The binder covered a largely helical surface of a SnoaL-like domain-containing protein from Gammaproteobacteria. One target helix supplied most of the site, presenting both nonpolar and charged side chains, with a strand and a second helical segment at its margins.

The target sequence was: MKDIPEVVSAYFDADQANDVDALNHIFSESAIVEDDGSLYRGIVEIRTWLLAMKEKYQYSLEIIDISNTDHISTVLTQGSGNFPNSPVKLNFQFTLENDKVVKLRIY

The starting design, a 66-residue helical minibinder, was: LNADLTPEEREIFENALSVFRILYRNIGFRPDGDVKVAFSSIEPFFTEEERKVLKRVVEKVSKALN

Here is the predicted structure of the unmutated complex.
């Protein structure tokens, strides 16, 4: 398994566990999530987005690969859930600063 | 609304409103019932420490609405 930054691994662990408290240690205070053309700013909005997506799709993620370039880690995943064309491959692009996620873009 | 909220409590109240907005936008959730019922529905979106503050906010807002 390729090396994965600790904060990125923690994101997927928190996602699997629905661990709202862990997200406080993963994202910077002013972090942004961009998903499907929507932006979620700050930890409260990001936690709400994650749990809302879990409720809506009841998804799970499998890490397929990781590519680290500069301060960006891009994780290729396979997402399975209650949505059309499941399973789907998704890129989770993490922008990192000071061992925290400052931006997550899902495409 | 004339609730006597501390700065910390006001921040949590505003965060709660943001949670409702996001849930409506993404899953069509509309709170129903009184303020206590509505706010209990969003408790899972807060950390344990934030829930302690949220409970105080709910009590103050509920009293201000009576």

Nothing was measured experimentally; all structures and effects on binding were computational predictions. In each trial, a script made a change to the best design so far, termed the baseline, and the variant was compared with it.

In the first trial, introducing p.Asn26Tyr left predicted binding about steady. In binder helix 1, Asn26 had hydrogen-bonded to target Tyr40, touched Met53 and formed a backbone hydrogen bond with Lys56. Tyrosine kept a bond to Tyr40 and spread across target Tyr40, Trp49, Ala52, Met53 and Lys56, while binder Ile27 reached target Glu55. The backbone bond disappeared, however, which may have offset the broader packing. The change was not retained.

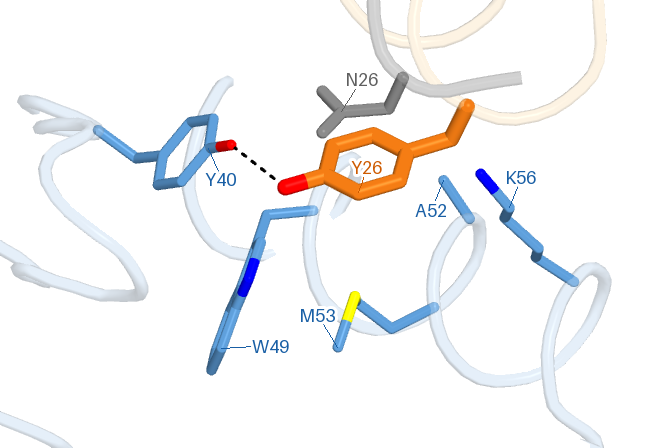
The p.Asn26Tyr change, with the old side chain in gray, the new one in orange, and target Tyr40, Trp49, Ala52, Met53 and Lys56 in blue. Here and below, any dashes link polar atoms that lie close in one sampled model; some don't hold up in repeat predictions, and the text doesn't count them.

The p.Thr47Ile change rendered the binder more potent in its predicted binding. Like threonine, isoleucine at this loop position lay against target Asp21, but the adjacent binder Phe46 now also met target Val44. Since aspartate offers little to a nonpolar side chain, the benefit may have been indirect, arising from a better-seated loop. This variant became the baseline.

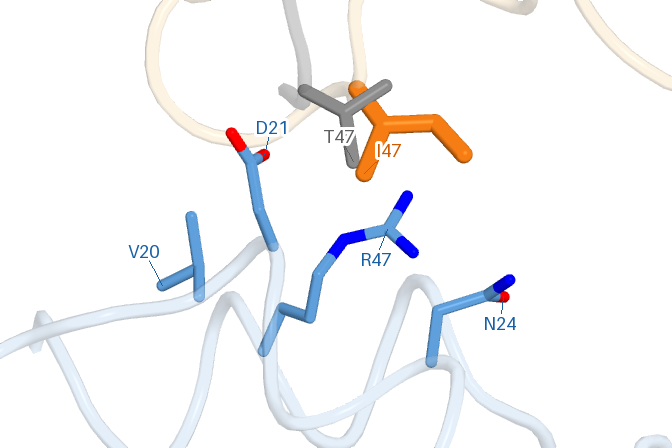
The p.Thr47Ile change beside target Val20, Asp21, Asn24 and Arg47.

Computed against the new baseline, p.Glu50Trp was strongly negative for binding. Glu50, in binder helix 3, had formed a salt bridge with target Arg47, whereas the tryptophan variant could not be placed reliably on the target. Either the loss of the negative charge or the bulk of the indole ring could have been responsible.

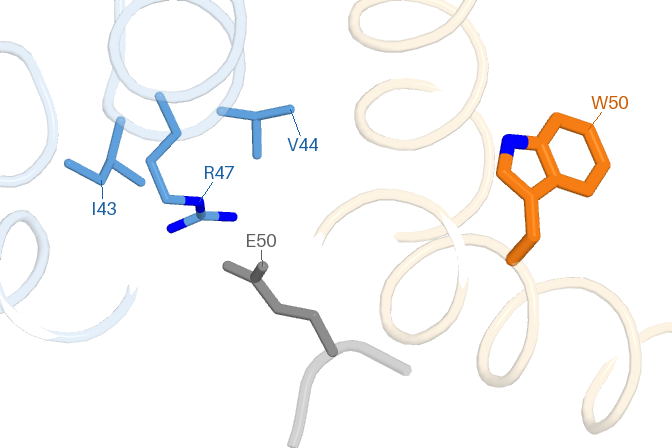
The p.Glu50Trp variant laid onto the baseline pose, near target Ile43, Val44 and Arg47.

When p.Ile27Glu was introduced, predicted binding became far looser. Ile27 of binder helix 1 had rested against target Lys56, and no dependable arrangement of the complex emerged with glutamate. Although glutamate can pair with lysine, much of a lysine side chain is hydrocarbon, and nonpolar contact with that portion may have mattered more here.

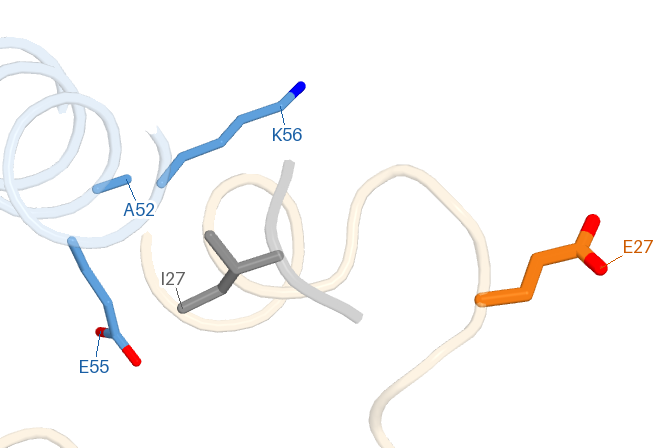
The p.Ile27Glu variant superimposed on the baseline pose, with target Ala52, Glu55 and Lys56.

With p.Leu23Ala, the binder was predicted to be less potent. Leucine in helix 1 had packed against target Thr48, which alanine scarcely reached. Binder Val19 also lost its contact with target Thr48, and binder Phe46 its contact with target Val44, although binder Ile27 gained one with target Ala52. Shortening this side chain thus appeared to loosen packing beyond its own position.

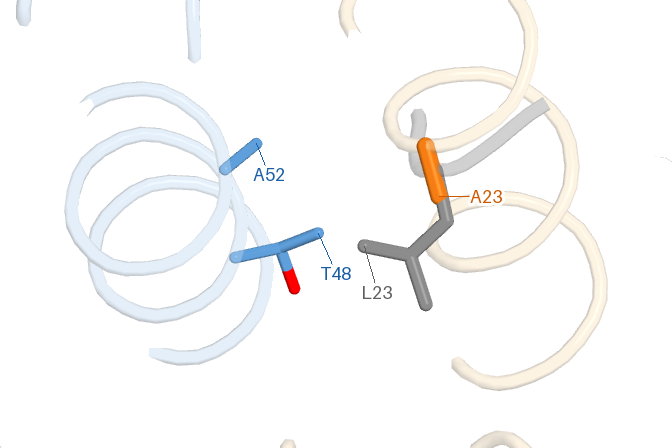
The p.Leu23Ala change opposite target Thr48 and Ala52.

The computed outcome of p.Phe45Pro was negative for binding. In binder helix 2, proline preserved both the backbone hydrogen bond to target Arg47 and the packing against Thr48 and Leu51, so the contacts did not explain the decline. Proline offers less surface than an aromatic ring and can strain a helix, and either property might have contributed.

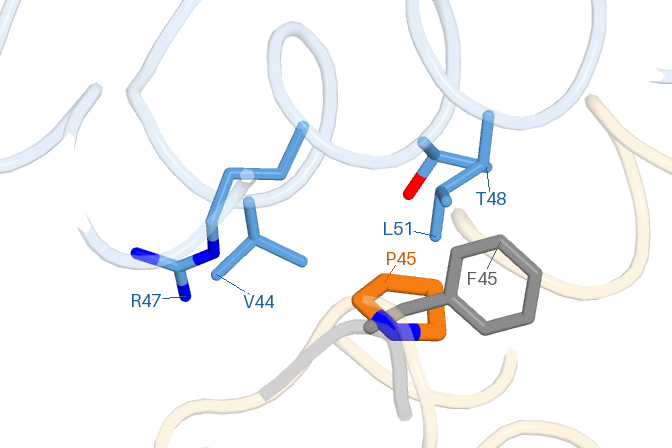
The p.Phe45Pro change with target Val44, Arg47, Thr48 and Leu51.

Introducing p.Asn15Val produced essentially steady binding in the prediction. Both side chains at this helix 1 position touched target Val44. Elsewhere, binder Pro44 gained a backbone hydrogen bond to target Arg47, and binder Arg51 brought a like charge close to that same arginine. Binder Val19 left target Thr48, and the salt bridges from binder Arg21 and Glu50 to target Glu45 and Arg47, respectively, were lost. These mostly unfavorable shifts did not account for the level outcome, and Asn15 was kept.

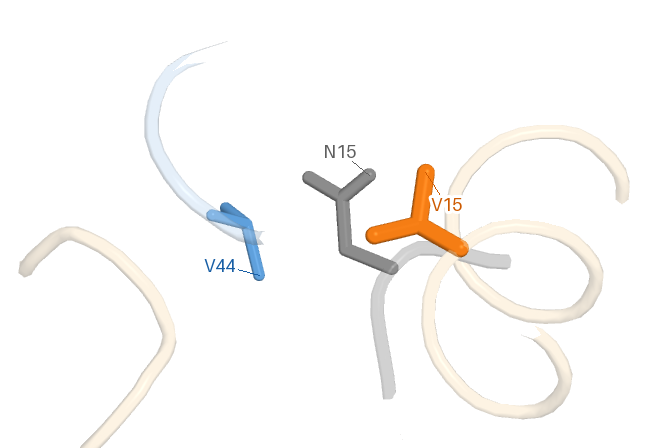
The p.Asn15Val change next to target Val44.

The p.Pro44Ile change lowered the binder's predicted potency. Proline in helix 2 had only grazed target Val20 and Leu51, whereas isoleucine settled against Leu51 and made a backbone hydrogen bond to Arg47. The added contacts left the decline unexplained; possibly the rigid proline ring had helped to shape this stretch of the binder.

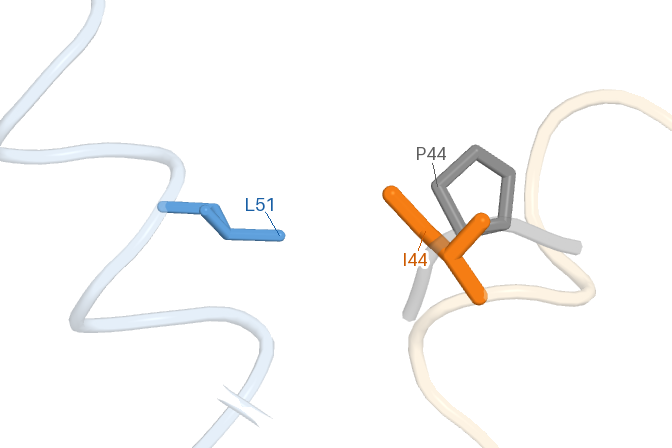
The p.Pro44Ile change alongside target Leu51.

Relative to the baseline, p.Leu23Asn was computed to be markedly negative for binding. Leucine had lain against target Thr48, but with a polar amide of similar size the binder's placement became uncertain. Together with the alanine result, this suggested that position 23 needed both reach and nonpolar character, perhaps because burying an amide without hydrogen-bond partners is costly.

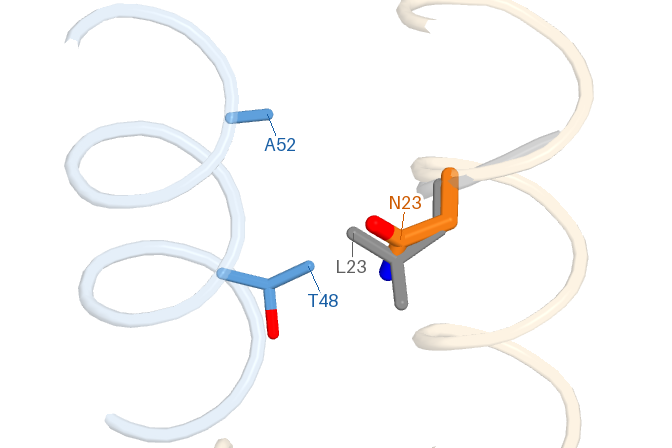
The p.Leu23Asn variant overlaid on the baseline pose, with target Thr48 and Ala52.

On introduction of p.Val19Thr, modelled binding loosened. Val19, one turn from Leu23 in binder helix 1, had also packed against target Thr48, while threonine merely brushed target Val44 and Thr48. Because the two side chains are nearly alike in shape, exchanging a methyl group for a hydroxyl was the likely cause.

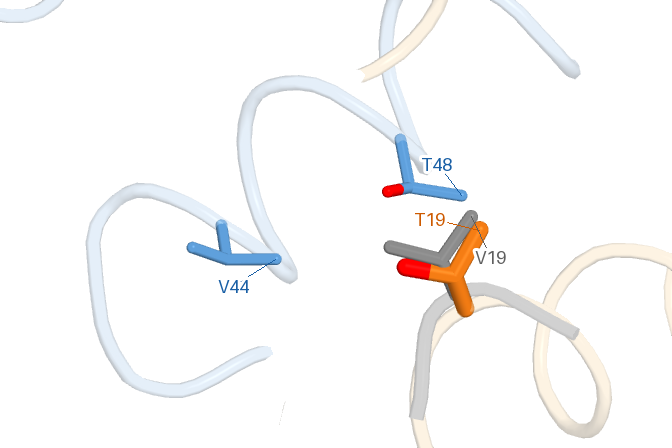
The p.Val19Thr change facing target Val44 and Thr48.

The p.Val19Ser change made the binder less potent in the prediction. Serine maintained contact with target Thr48 and added a hydrogen bond to it. That bond apparently did not repay the loss of valine's nonpolar surface, a reading consistent with the threonine result. Val19 remained in the baseline.

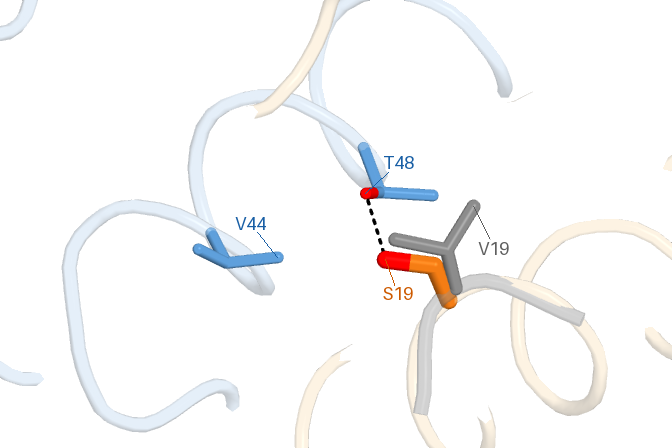
The p.Val19Ser change facing target Val44 and Thr48.

For p.Asn26Ile, the computed outcome was positive for binding. In the current baseline, Asn26 had contacted only target Met53. Isoleucine engaged target Tyr40, Trp49, Ala52, Met53 and Lys56 and formed a backbone hydrogen bond to Lys56, while binder Ile27 gained contact with target Ala52. Tyrosine had reached the same largely hydrophobic patch without benefit, albeit in the starting design, so a compact side chain compatible with the backbone bond may have been the advantage. The change joined p.Thr47Ile in the baseline.

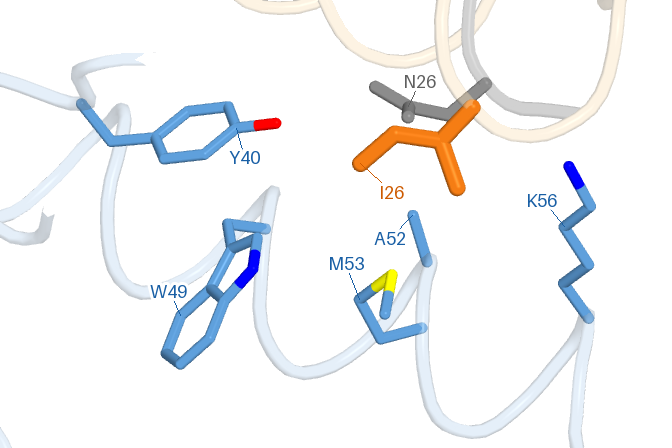
The p.Asn26Ile change among target Tyr40, Trp49, Ala52, Met53 and Lys56.

After p.Arg25Thr was introduced, predicted binding held about steady. Arg25 of binder helix 1 had hydrogen-bonded to Ser38 on the target strand, whereas the shorter threonine found no lasting partner. The bond therefore seemed to contribute little, as is common where water competes for polar groups. The baseline kept arginine.

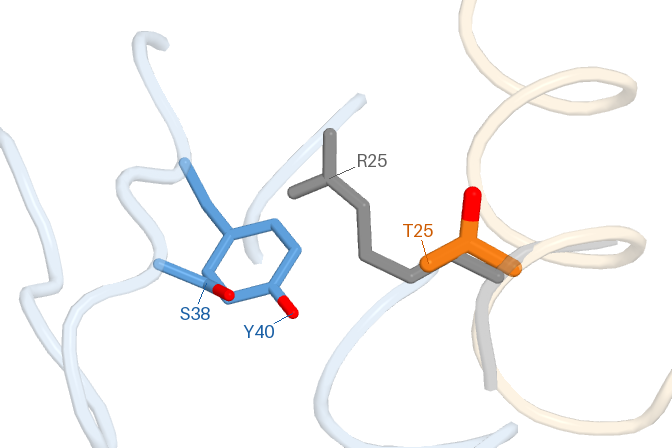
The p.Arg25Thr change near target Ser38 and Tyr40.

The p.Phe45Tyr change was predicted to render the binder more potent. Tyrosine made the same backbone hydrogen bond to target Arg47 and lay against the same Thr48 and Leu51, so no new contact explained the gain. Unlike proline, it preserved the aromatic ring, and its hydroxyl may have suited a partly exposed location. The change was carried forward.

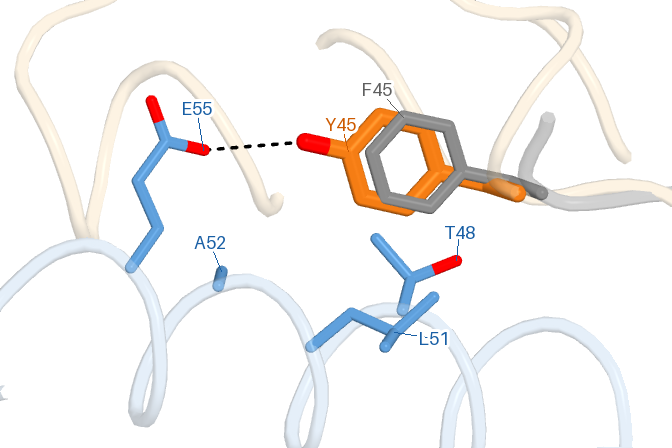
The p.Phe45Tyr change with target Thr48, Leu51, Ala52 and Glu55.

Computed against this baseline, p.Val58Ala was about flat for binding. Neither valine nor alanine at this helix 3 position touched the target consistently, which probably explained why the smaller side chain was tolerated. The change was not adopted.

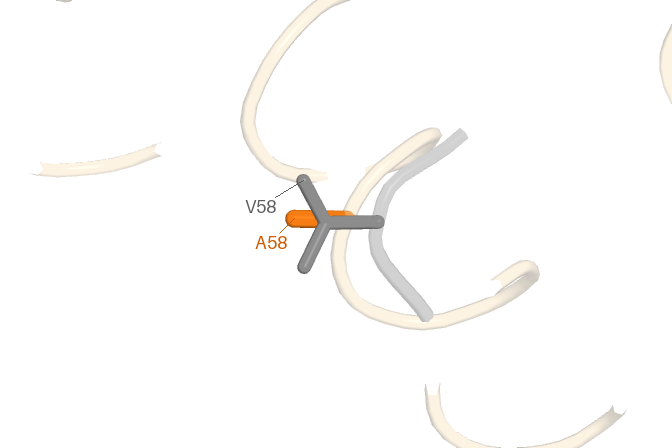
The p.Val58Ala change, with no target residue close enough to be drawn.

Introducing p.Asp32Ser left expected binding much as it was. This binder loop position had no persistent contact with the target before or after the change. The hydrogen bond from binder Arg25 to target Ser38 was lost, again suggesting that it was dispensable, and the baseline stood.

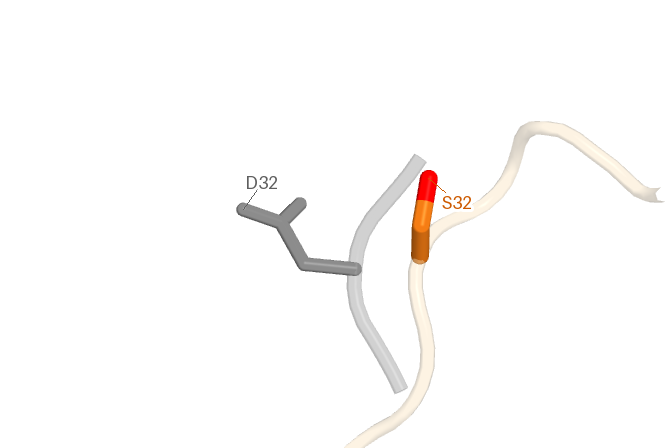
The p.Asp32Ser change, with no target residue within drawing range.

The best design overall carried p.Asn26Ile + p.Phe45Tyr + p.Thr47Ile. It was predicted to bind far better than the starting design, and its interface was modelled with confidence.

Its sequence was: LNADLTPEEREIFENALSVFRILYRIIGFRPDGDVKVAFSSIEPYFIEEERKVLKRVVEKVSKALN

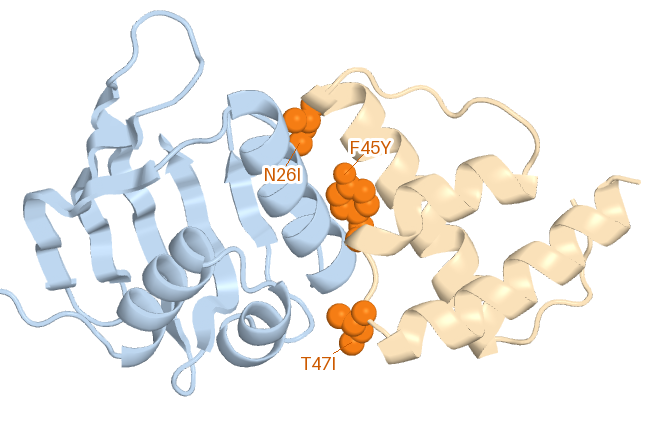
The whole final complex, with the target in pale blue, the binder in pale orange, and the side chains of p.Asn26Ile + p.Phe45Tyr + p.Thr47Ile as orange spheres.

Taken together, the predictions favored a binder that laid nonpolar side chains along the target helix from Val44 to Lys56. Target Thr48 sat at the center, surrounded by binder Val19, Ile22, Leu23 and Tyr45. Among the residues tried, valine was preferred at binder position 19, leucine at 23 and an aromatic ring, especially tyrosine, at 45. Isoleucine was favored at 26, against the patch around target Trp49 and Met53, and at 27, against target Lys56. Binder Pro44 and Ile47 were also preferred, perhaps for shaping the backbone, since neither was a main contact in the final complex, where binder Phe46 met target Val44.

Around this core, binder Glu50 paired with target Arg47, and binder Ser18 and Arg21 with target Glu45, although the latter two positions, like Ile22, were never varied. The predictions argued against small or polar residues at binder positions 19 and 23, glutamate at 27, isoleucine at 44, proline at 45 and tryptophan in place of the acid at 50, while tolerating the changes tried at 15, 25, 32 and 58. On this surface, they favored well-fitted nonpolar packing over the mere addition of contacts or hydrogen bonds.